The starting design is an 80-residue minibinder that lays its first helix across 2-dehydropantoate 2-reductase from Thalassomonas, with its second and third helices adding further contacts.

Target sequence: MNIIILGQGAIGLLWYRALQHLAGNSPDIKVKICSRPAQQATRQTFTFTAFSGLSEQRPLMAADNKALNECDHLLACVKSYQVKQALEPVLPHLNADTGIILCHNGMGTLTELPPEITNKRPILTMLTTHGCLRTKSRHIRHTGQGFSDIGLVSGQLTTGQKTGLTETLNFALPQVEWTNNITEKQWRKLAVNCVINPLTALHQLKNGQILTGKFDTQISAILAEICHVAKSQGIELNPAELEQIVRDVAQATANNISSMRCDVLAGKRSEIDYINGYIHRLGQEQQISTPENTLLWQQVSAL

Starting binder sequence: MSSKFEAAELAFKMLIGAASSGEVSSKDFEKALERFESYSKDTGLSLEERKERAERYRSIFESAKKRYGSDAVRRARRDV

The two are predicted to dock like this:
Amino acid sequence: MNIIILGQGAIGLLWYRALQHLAGNSPDIKVKICSRPAQQATRQTFTFTAFSGLSEQRPLMAADNKALNECDHLLACVKSYQVKQALEPVLPHLNADTGIILCHNGMGTLTELPPEITNKRPILTMLTTHGCLRTKSRHIRHTGQGFSDIGLVSGQLTTGQKTGLTETLNFALPQVEWTNNITEKQWRKLAVNCVINPLTALHQLKNGQILTGKFDTQISAILAEICHVAKSQGIELNPAELEQIVRDVAQATANNISSMRCDVLAGKRSEIDYINGYIHRLGQEQQISTPENTLLWQQVSAL
Amino acid sequence: MSSKFEAAELAFKMLIGAASSGEVSSKDFEKALERFESYSKDTGLSLEERKERAERYRSIFESAKKRYGSDAVRRARRDV
């Protein structure tokens, strides 16, 4: 099985290291990573610190056009707003049957890709809860052992292809589970992020501070809009259950700063266009009113 | 179907992921684990659904032990 990692962020390098380590003991597994630009990526390395605290240096084995053409799966670990620009240069070199695995926060990246390239190709999503910190100079630290759910969004895979991919990923970086309802899991995660991320970023809050009662009416309205939009896509969500997830996550991470607030504080582009912005765009397309999600999208975009 | 158990599983999985960016209190971790464990025992599921949930619970639980140690996890289980 030939796998190429697209993206040299924390999660991309985590998966690259995990698969490279597996390939050392499994001759049927080959892994390479896309670099920018590939012809300049000679003798580059990165430092990996395992969850145990042990550190190692590993080479970045750049994917050439031949590796891209022979790729069974491309694992795209980039920010949501980078997916299109990261994929466009590599798509012409992929085999027509190469599966693309999208691993990012938010939703709505698939519709931005050329339909003639994506229509019959297997498109998958991976939802991961692994904690990984990237420091400067290509050092990553696996800070939290988590889970990864993987499932098909469009196209087709055989049962053997699903099992083979899932087992390979699970041997490399446990725990990996296949799900037939990945889109439903995406929607639930999206709904939680549509509440926590923009409110903490706009009001400069730690996660727990959204639970003061000040935001209760707004939280309910955000979630009601999301449930209406999700229903138009055949996804049944329960507003009371989503509100309880929001409360559980916010309380459990009360002293944390959300990833969106971290991005804003660092002067980096946020993922708002693919969080509340996705709800806005889909609401417009389906003629469903989303005033709370639209306002949050506009306000965070102006930061 | 994708009921209270799926909701609690998501909350707990997000808690594990968020622990990488800051401290998570043992009390809040134990409450999230207790809530997830409670829904894994919920009635009305088939035997096969209960077995699948128990395996997912075990995987999440072992990851939590590596992160927070056995004492926090044992305390959460005693309160169930």

On helix 1, binder Leu10 and Met14 lie against a helical target surface that includes Val192, Ile245 and Val249, while binder Lys13 and Ile16 meet target Phe147 on a strand. All structures and binding changes described here are computed by a model rather than measured.

Trial 1 makes L15I+E23D+I60Y+R67K. Binder Leu15 rests on target Ala252, Glu23 grazes target Asn256, Arg67 lies against target Phe51, and Ile60 has no steady partner. The prediction is greatly enhanced binding, and the variant becomes the incumbent, the design on which further mutations are made. In a shifted pose, Ile15 also reaches target Asp248 and Val249, and the Asp23 backbone hydrogen-bonds to Asn256. Lys67 stays on Phe51, and Tyr60 makes no steady contact. Better packing may contribute, but no single mutation can be credited.

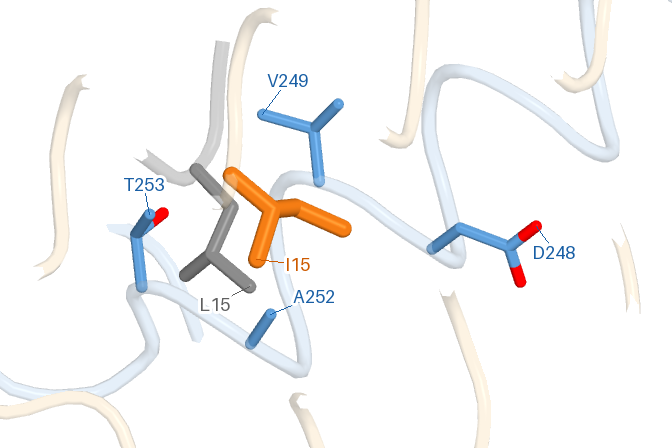
L15I beside target Asp248, Val249 and Ala252, with the old side chain gray, the new one orange and target residues blue. Dashes in these pictures mark polar contacts in a single prediction; the text goes by what most predictions agree on, which may be fewer bonds.

Trial 2, D28V, replaces a helix 2 aspartate that rests against target Gln251 and Ala252. The model estimates that binding is greatly diminished, so the incumbent stays. Valine keeps both partners, but the pose moves and binder Tyr68 loses target His142 and Thr143, which may account for part of the loss.

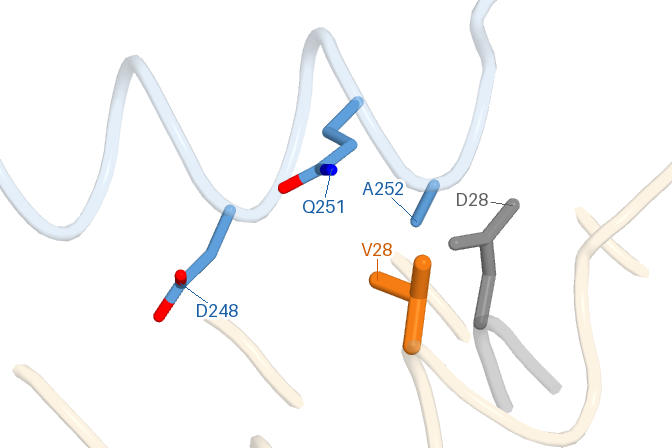
D28V beside target Asp248, Gln251 and Ala252.

Trial 3, K13D, reverses the charge of a lysine that touches target Phe147 and forms a salt bridge with target Asp149. All told, the variant is predicted to bind about as before and is not kept. The pose shifts, and Asp13 pairs with target Lys185, which binder Glu6 and Glu9 release. It also sits near the like-charged Asp149, and the contacts do not explain why this is tolerated.

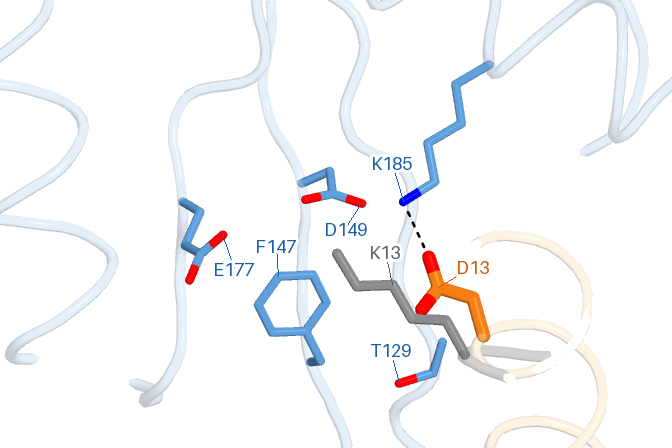
K13D among target Phe147, Asp149 and Lys185.

Trial 4 combines E6R+L10M+I15F+Y68W. Binder Glu6 pairs with target Lys185, Leu10 and Ile15 lie on the target helices, and Tyr68 hydrogen-bonds to the target backbone at Phe51 and His142. The prediction is sharply reduced binding, and the set is dropped. No reliable pose emerges, so charge repulsion and crowding by larger side chains are only possible causes.

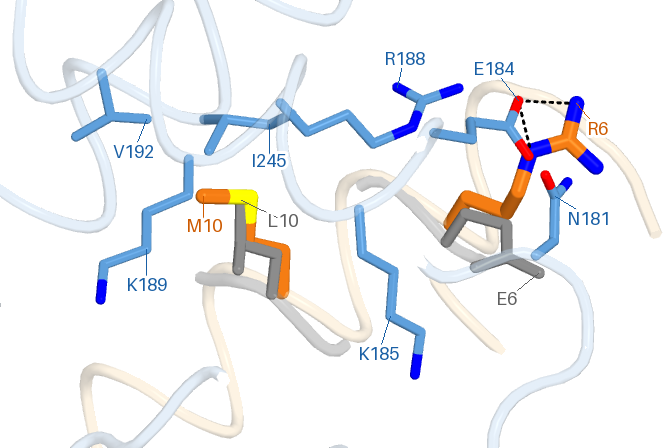
E6R+L10M near target Lys185, Arg188, Lys189 and Ile245.

Trial 5, A64N, alters a helix 3 alanine that only brushes target Phe51. The model estimates that binding is boosted, making this the incumbent. Asn64 lies against target Gly144 and hydrogen-bonds to the backbone of target Gln145, while binder Tyr60 gains target Gly146 and Gln175. The longer, polar side chain probably anchors helix 3 to a loop that alanine cannot reach.

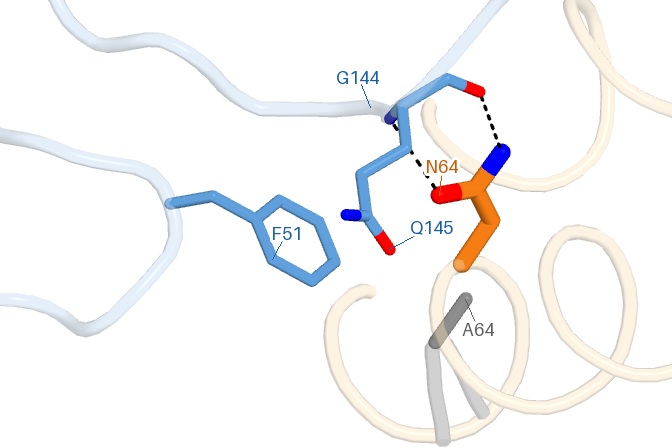
A64N beside target Phe51, Gly144 and Gln145.

Trial 6 makes A11Q+K13A+R56K+Y60Q. On the target, the original residues touch Ile245, Phe147 and Asp149, Gln175, and the patch around Gly146, respectively. Overall, the variant is predicted to bind far more weakly and is discarded. The model cannot place it with confidence. Removing both a salt bridge and an aromatic ring could be responsible, though the effects cannot be separated.

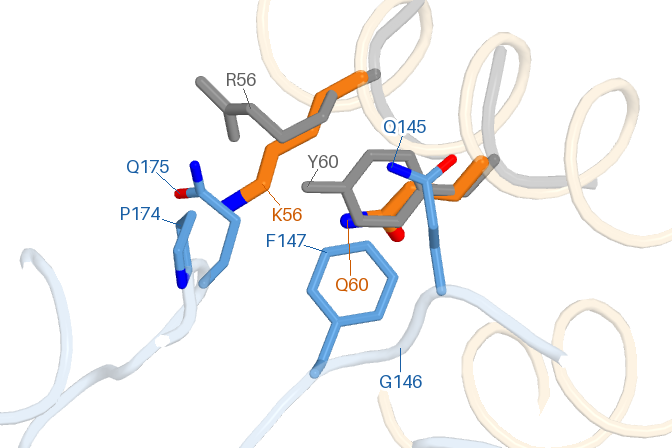
R56K+Y60Q laid onto the earlier design's pose, near target Gln145, Phe147 and Gln175.

Trial 7, S25R, changes a loop serine whose backbone hydrogen-bonds to that of target Ala252. The prediction is essentially unchanged binding, and the incumbent stands. Arg25 only skims target Gln251 and Ala252, suggesting that this position contributes little.

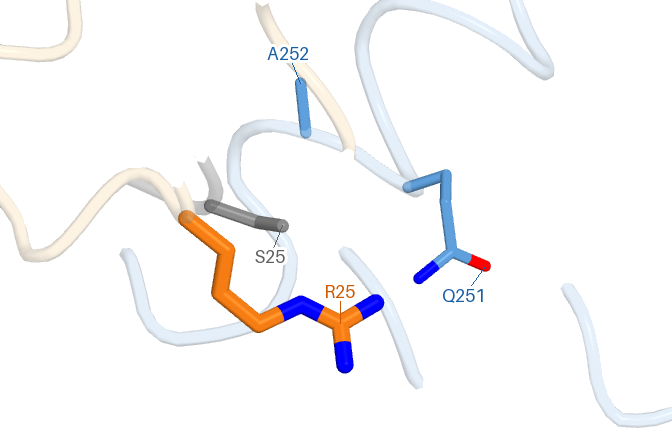
S25R beside target Gln251 and Ala252.

Trial 8, K13E, returns to the lysine on target Phe147 and Asp149. The model estimates that binding falls steeply, so lysine stays. Glu13 keeps Phe147, sits near the like-charged Asp149 and pairs with target Lys185, which binder Glu6 gives up. Charge alone cannot explain the loss, since aspartate makes a similar exchange without penalty. Side-chain length or the changed incumbent may matter.

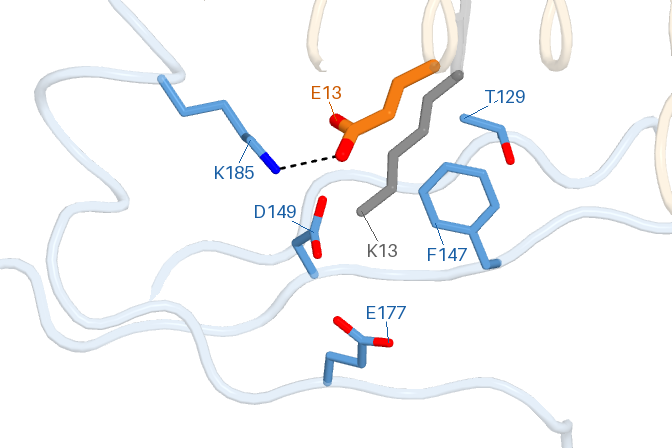
K13E among target Phe147, Asp149 and Lys185.

Trial 9 combines A7L+M14F+R35L+N64I. Binder Ala7 touches target Ile245, Met14 lies on target Val192 and Val249, Arg35 pairs with target Asp248, and Asn64 bonds to target Gln145. All told, the variant is expected to bind much more weakly and is rejected. Its placement is uncertain, but added bulk on helix 1 and the loss of polar side chains are both plausible causes.

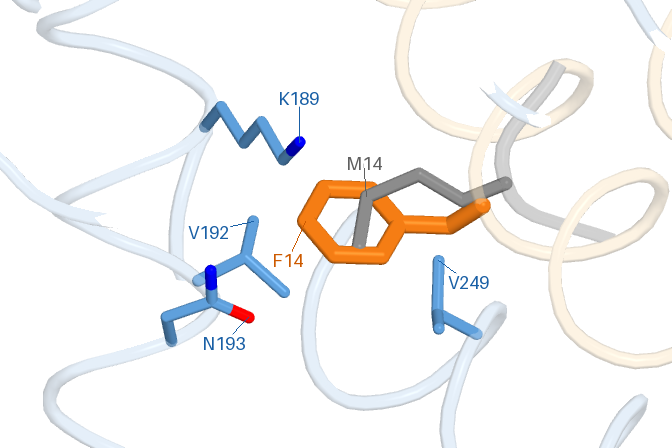
M14F near target Lys189, Val192, Asn193 and Val249.

Trial 10, Y60F, removes the hydroxyl from a helix 3 tyrosine lying across target Gln145, Gly146, Phe147 and Gln175. The prediction is reduced binding, and tyrosine is retained. Phe60 keeps all these partners except Gly146, so the hydroxyl may improve the fit against this rather polar loop.

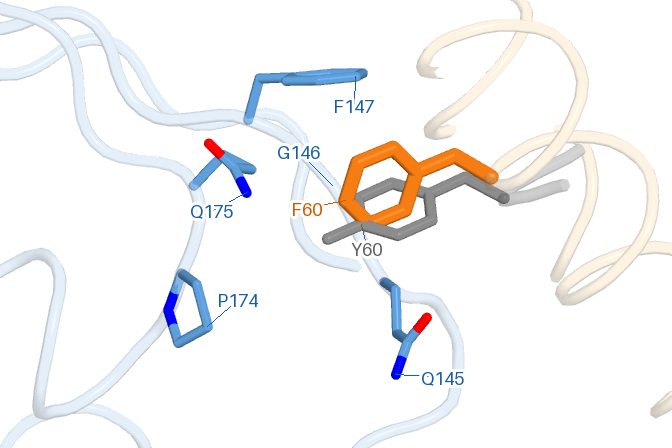
Y60F against target Gln145, Gly146, Phe147 and Gln175.

Trial 11 repeats D28V on the incumbent carrying Asn64, where the aspartate still meets target Gln251 and Ala252. The model estimates that binding is diminished, and the mutation is dropped. Valine has the same partners, so the contacts do not explain the loss, which is milder than before.

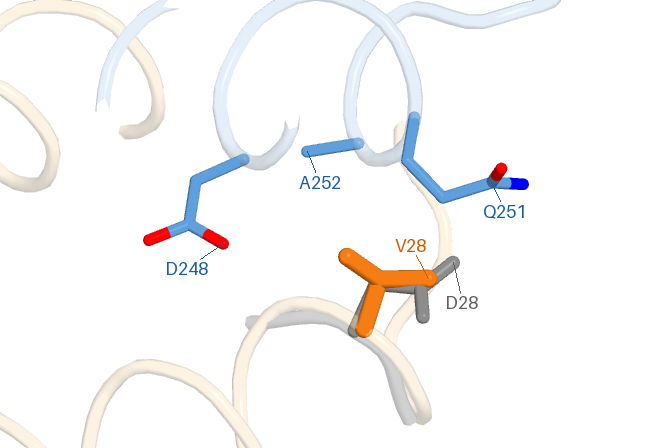
D28V near target Asp248, Gln251 and Ala252.

Trial 12, A32V, enlarges a helix 2 alanine with no lasting target contact. Overall, the variant is predicted to bind more strongly and becomes the incumbent. Val32 reaches target Asp248, and binder Ser25 settles against target Ala252. The added methyl groups probably fill a gap beside the target helix.

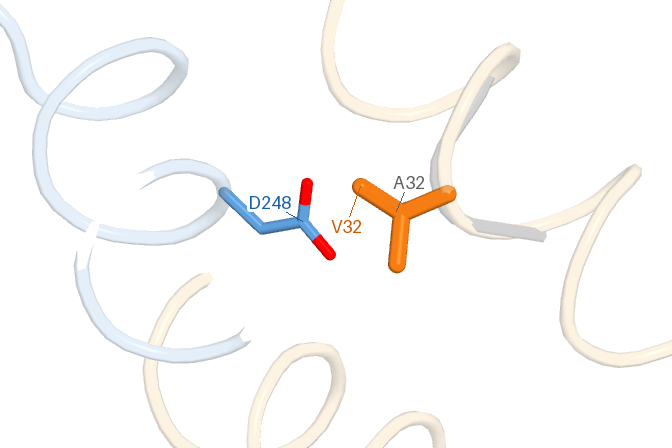
A32V beside target Asp248.

Trial 13 makes I16H+D28H+R35K+R53Y. Binder Ile16 rests on target Phe147 and Asp28 on target Gln251 and Ala252, while Arg35 and Arg53 pair with target Asp248 and Glu177, respectively. The prediction is greatly reduced binding, and none is kept. His16 hydrogen-bonds to the target Gln145 backbone and His28 to target Asn256. Lys35 preserves its salt bridge, but Tyr53 finds no steady partner. The new bonds apparently do not repay the lost packing and charge pairing.

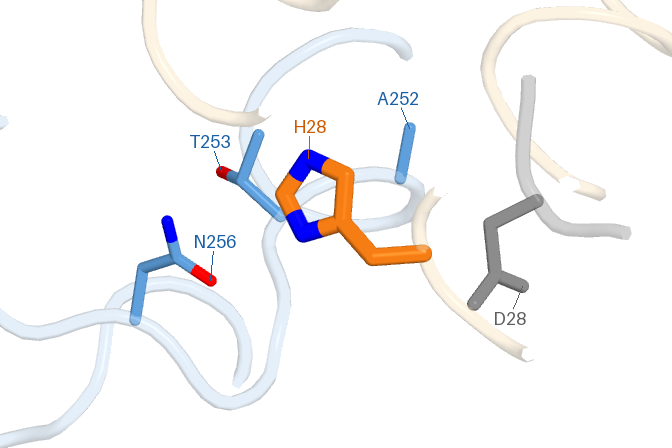
D28H with the old binder laid onto the new pose, near target Ala252, Thr253 and Asn256.

Trial 14, A7S, adds a hydroxyl to the helix 1 alanine on target Ile245. The model estimates that binding hardly changes, and alanine stays. Ser7 holds the same contact, suggesting that either small side chain fits.

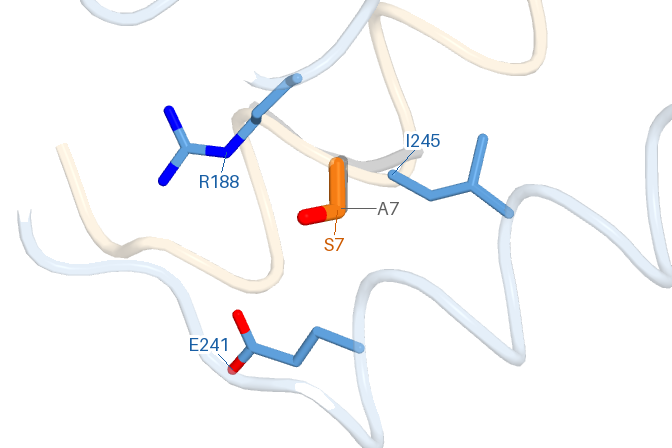
A7S near target Arg188, Glu241 and Ile245.

Trial 15 combines S3K+A18N+G22T+K67L. Binder Ser3 hydrogen-bonds to target Glu241, Ala18 meets target Thr253 and Asn256, Gly22 grazes that asparagine, and Lys67 touches target Thr143 and bonds to the target Phe51 backbone. All told, the variant is predicted to bind more weakly and is set aside. In a shifted pose, Lys3 pairs with target Glu184 but approaches the positive Arg188. Asn18 loses Thr253, Thr22 has no steady partner, and Leu67 touches Phe51 without the hydrogen bond. Any of these changes could contribute.

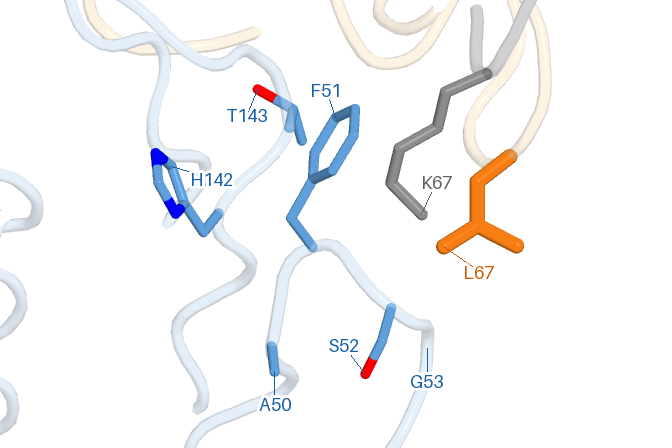
K67L near target Phe51, His142 and Thr143.

Trial 16, F29E, replaces a helix 2 phenylalanine in only glancing contact with target Ala252. The prediction is sharply reduced binding, so the incumbent stands. Glu29 has no steady partner, binder Ser25 and Ser63 lose packing on the target, and binder Glu6 switches from target Lys185 to Arg188. Such scattered effects suggest that the ring supports the binder's own fold.

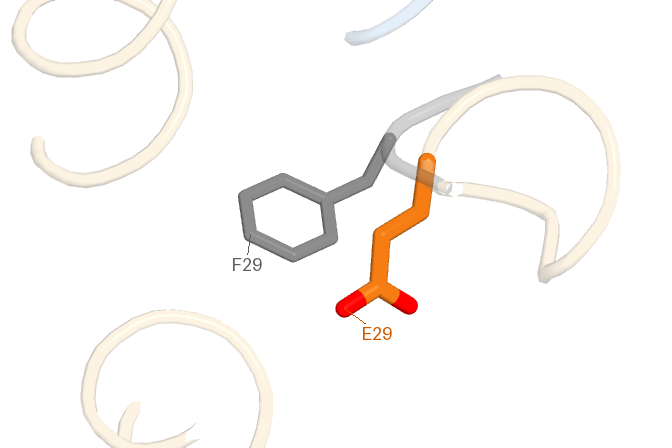
F29E, with no target residue close enough to be drawn.

The best design overall carries L15I+E23D+A32V+I60Y+A64N+R67K. It has a confidently modelled interface and is predicted to bind far more strongly than the starting design.

Final binder sequence: MSSKFEAAELAFKMIIGAASSGDVSSKDFEKVLERFESYSKDTGLSLEERKERAERYRSYFESNKKKYGSDAVRRARRDV

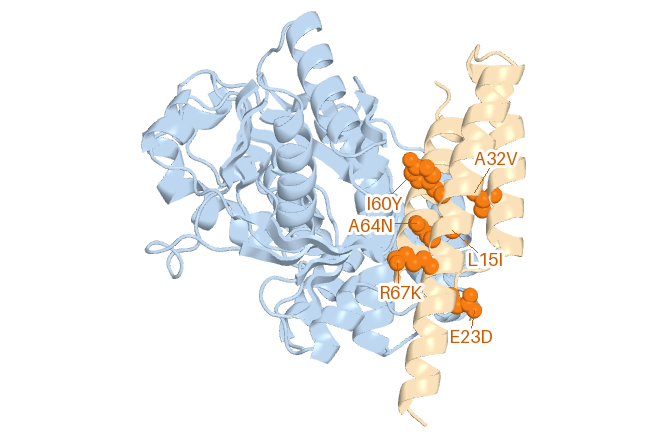
The final complex, with the target pale blue, the binder pale orange and side chains that differ from the start as orange spheres.

Against this target, the predictions favor nonpolar, nonaromatic side chains at binder positions 10, 14 and 15, covering the helical surface around target Val192, Ile245 and Val249, with a small residue at position 7. On helix 2 they favor aspartate over valine at 28, and valine over alanine at 32, where it joins Arg35 against target Asp248. Around target Phe147 and the neighboring loop, the preferred design uses Lys13, Ile16, a tyrosine at 60 and an asparagine at 64 that bonds to the target backbone. Its charges complement the target's, with binder Glu6 and Glu9 facing Lys185, and binder Lys13, Arg35 and Arg53 facing Asp149, Asp248 and Glu177.

The predictions disfavor glutamate at binder positions 13 and 29 and removal of the Tyr60 hydroxyl. Combinations that add bulk to helix 1 or remove polar contacts also fare poorly in the model, although the share of each mutation remains unresolved.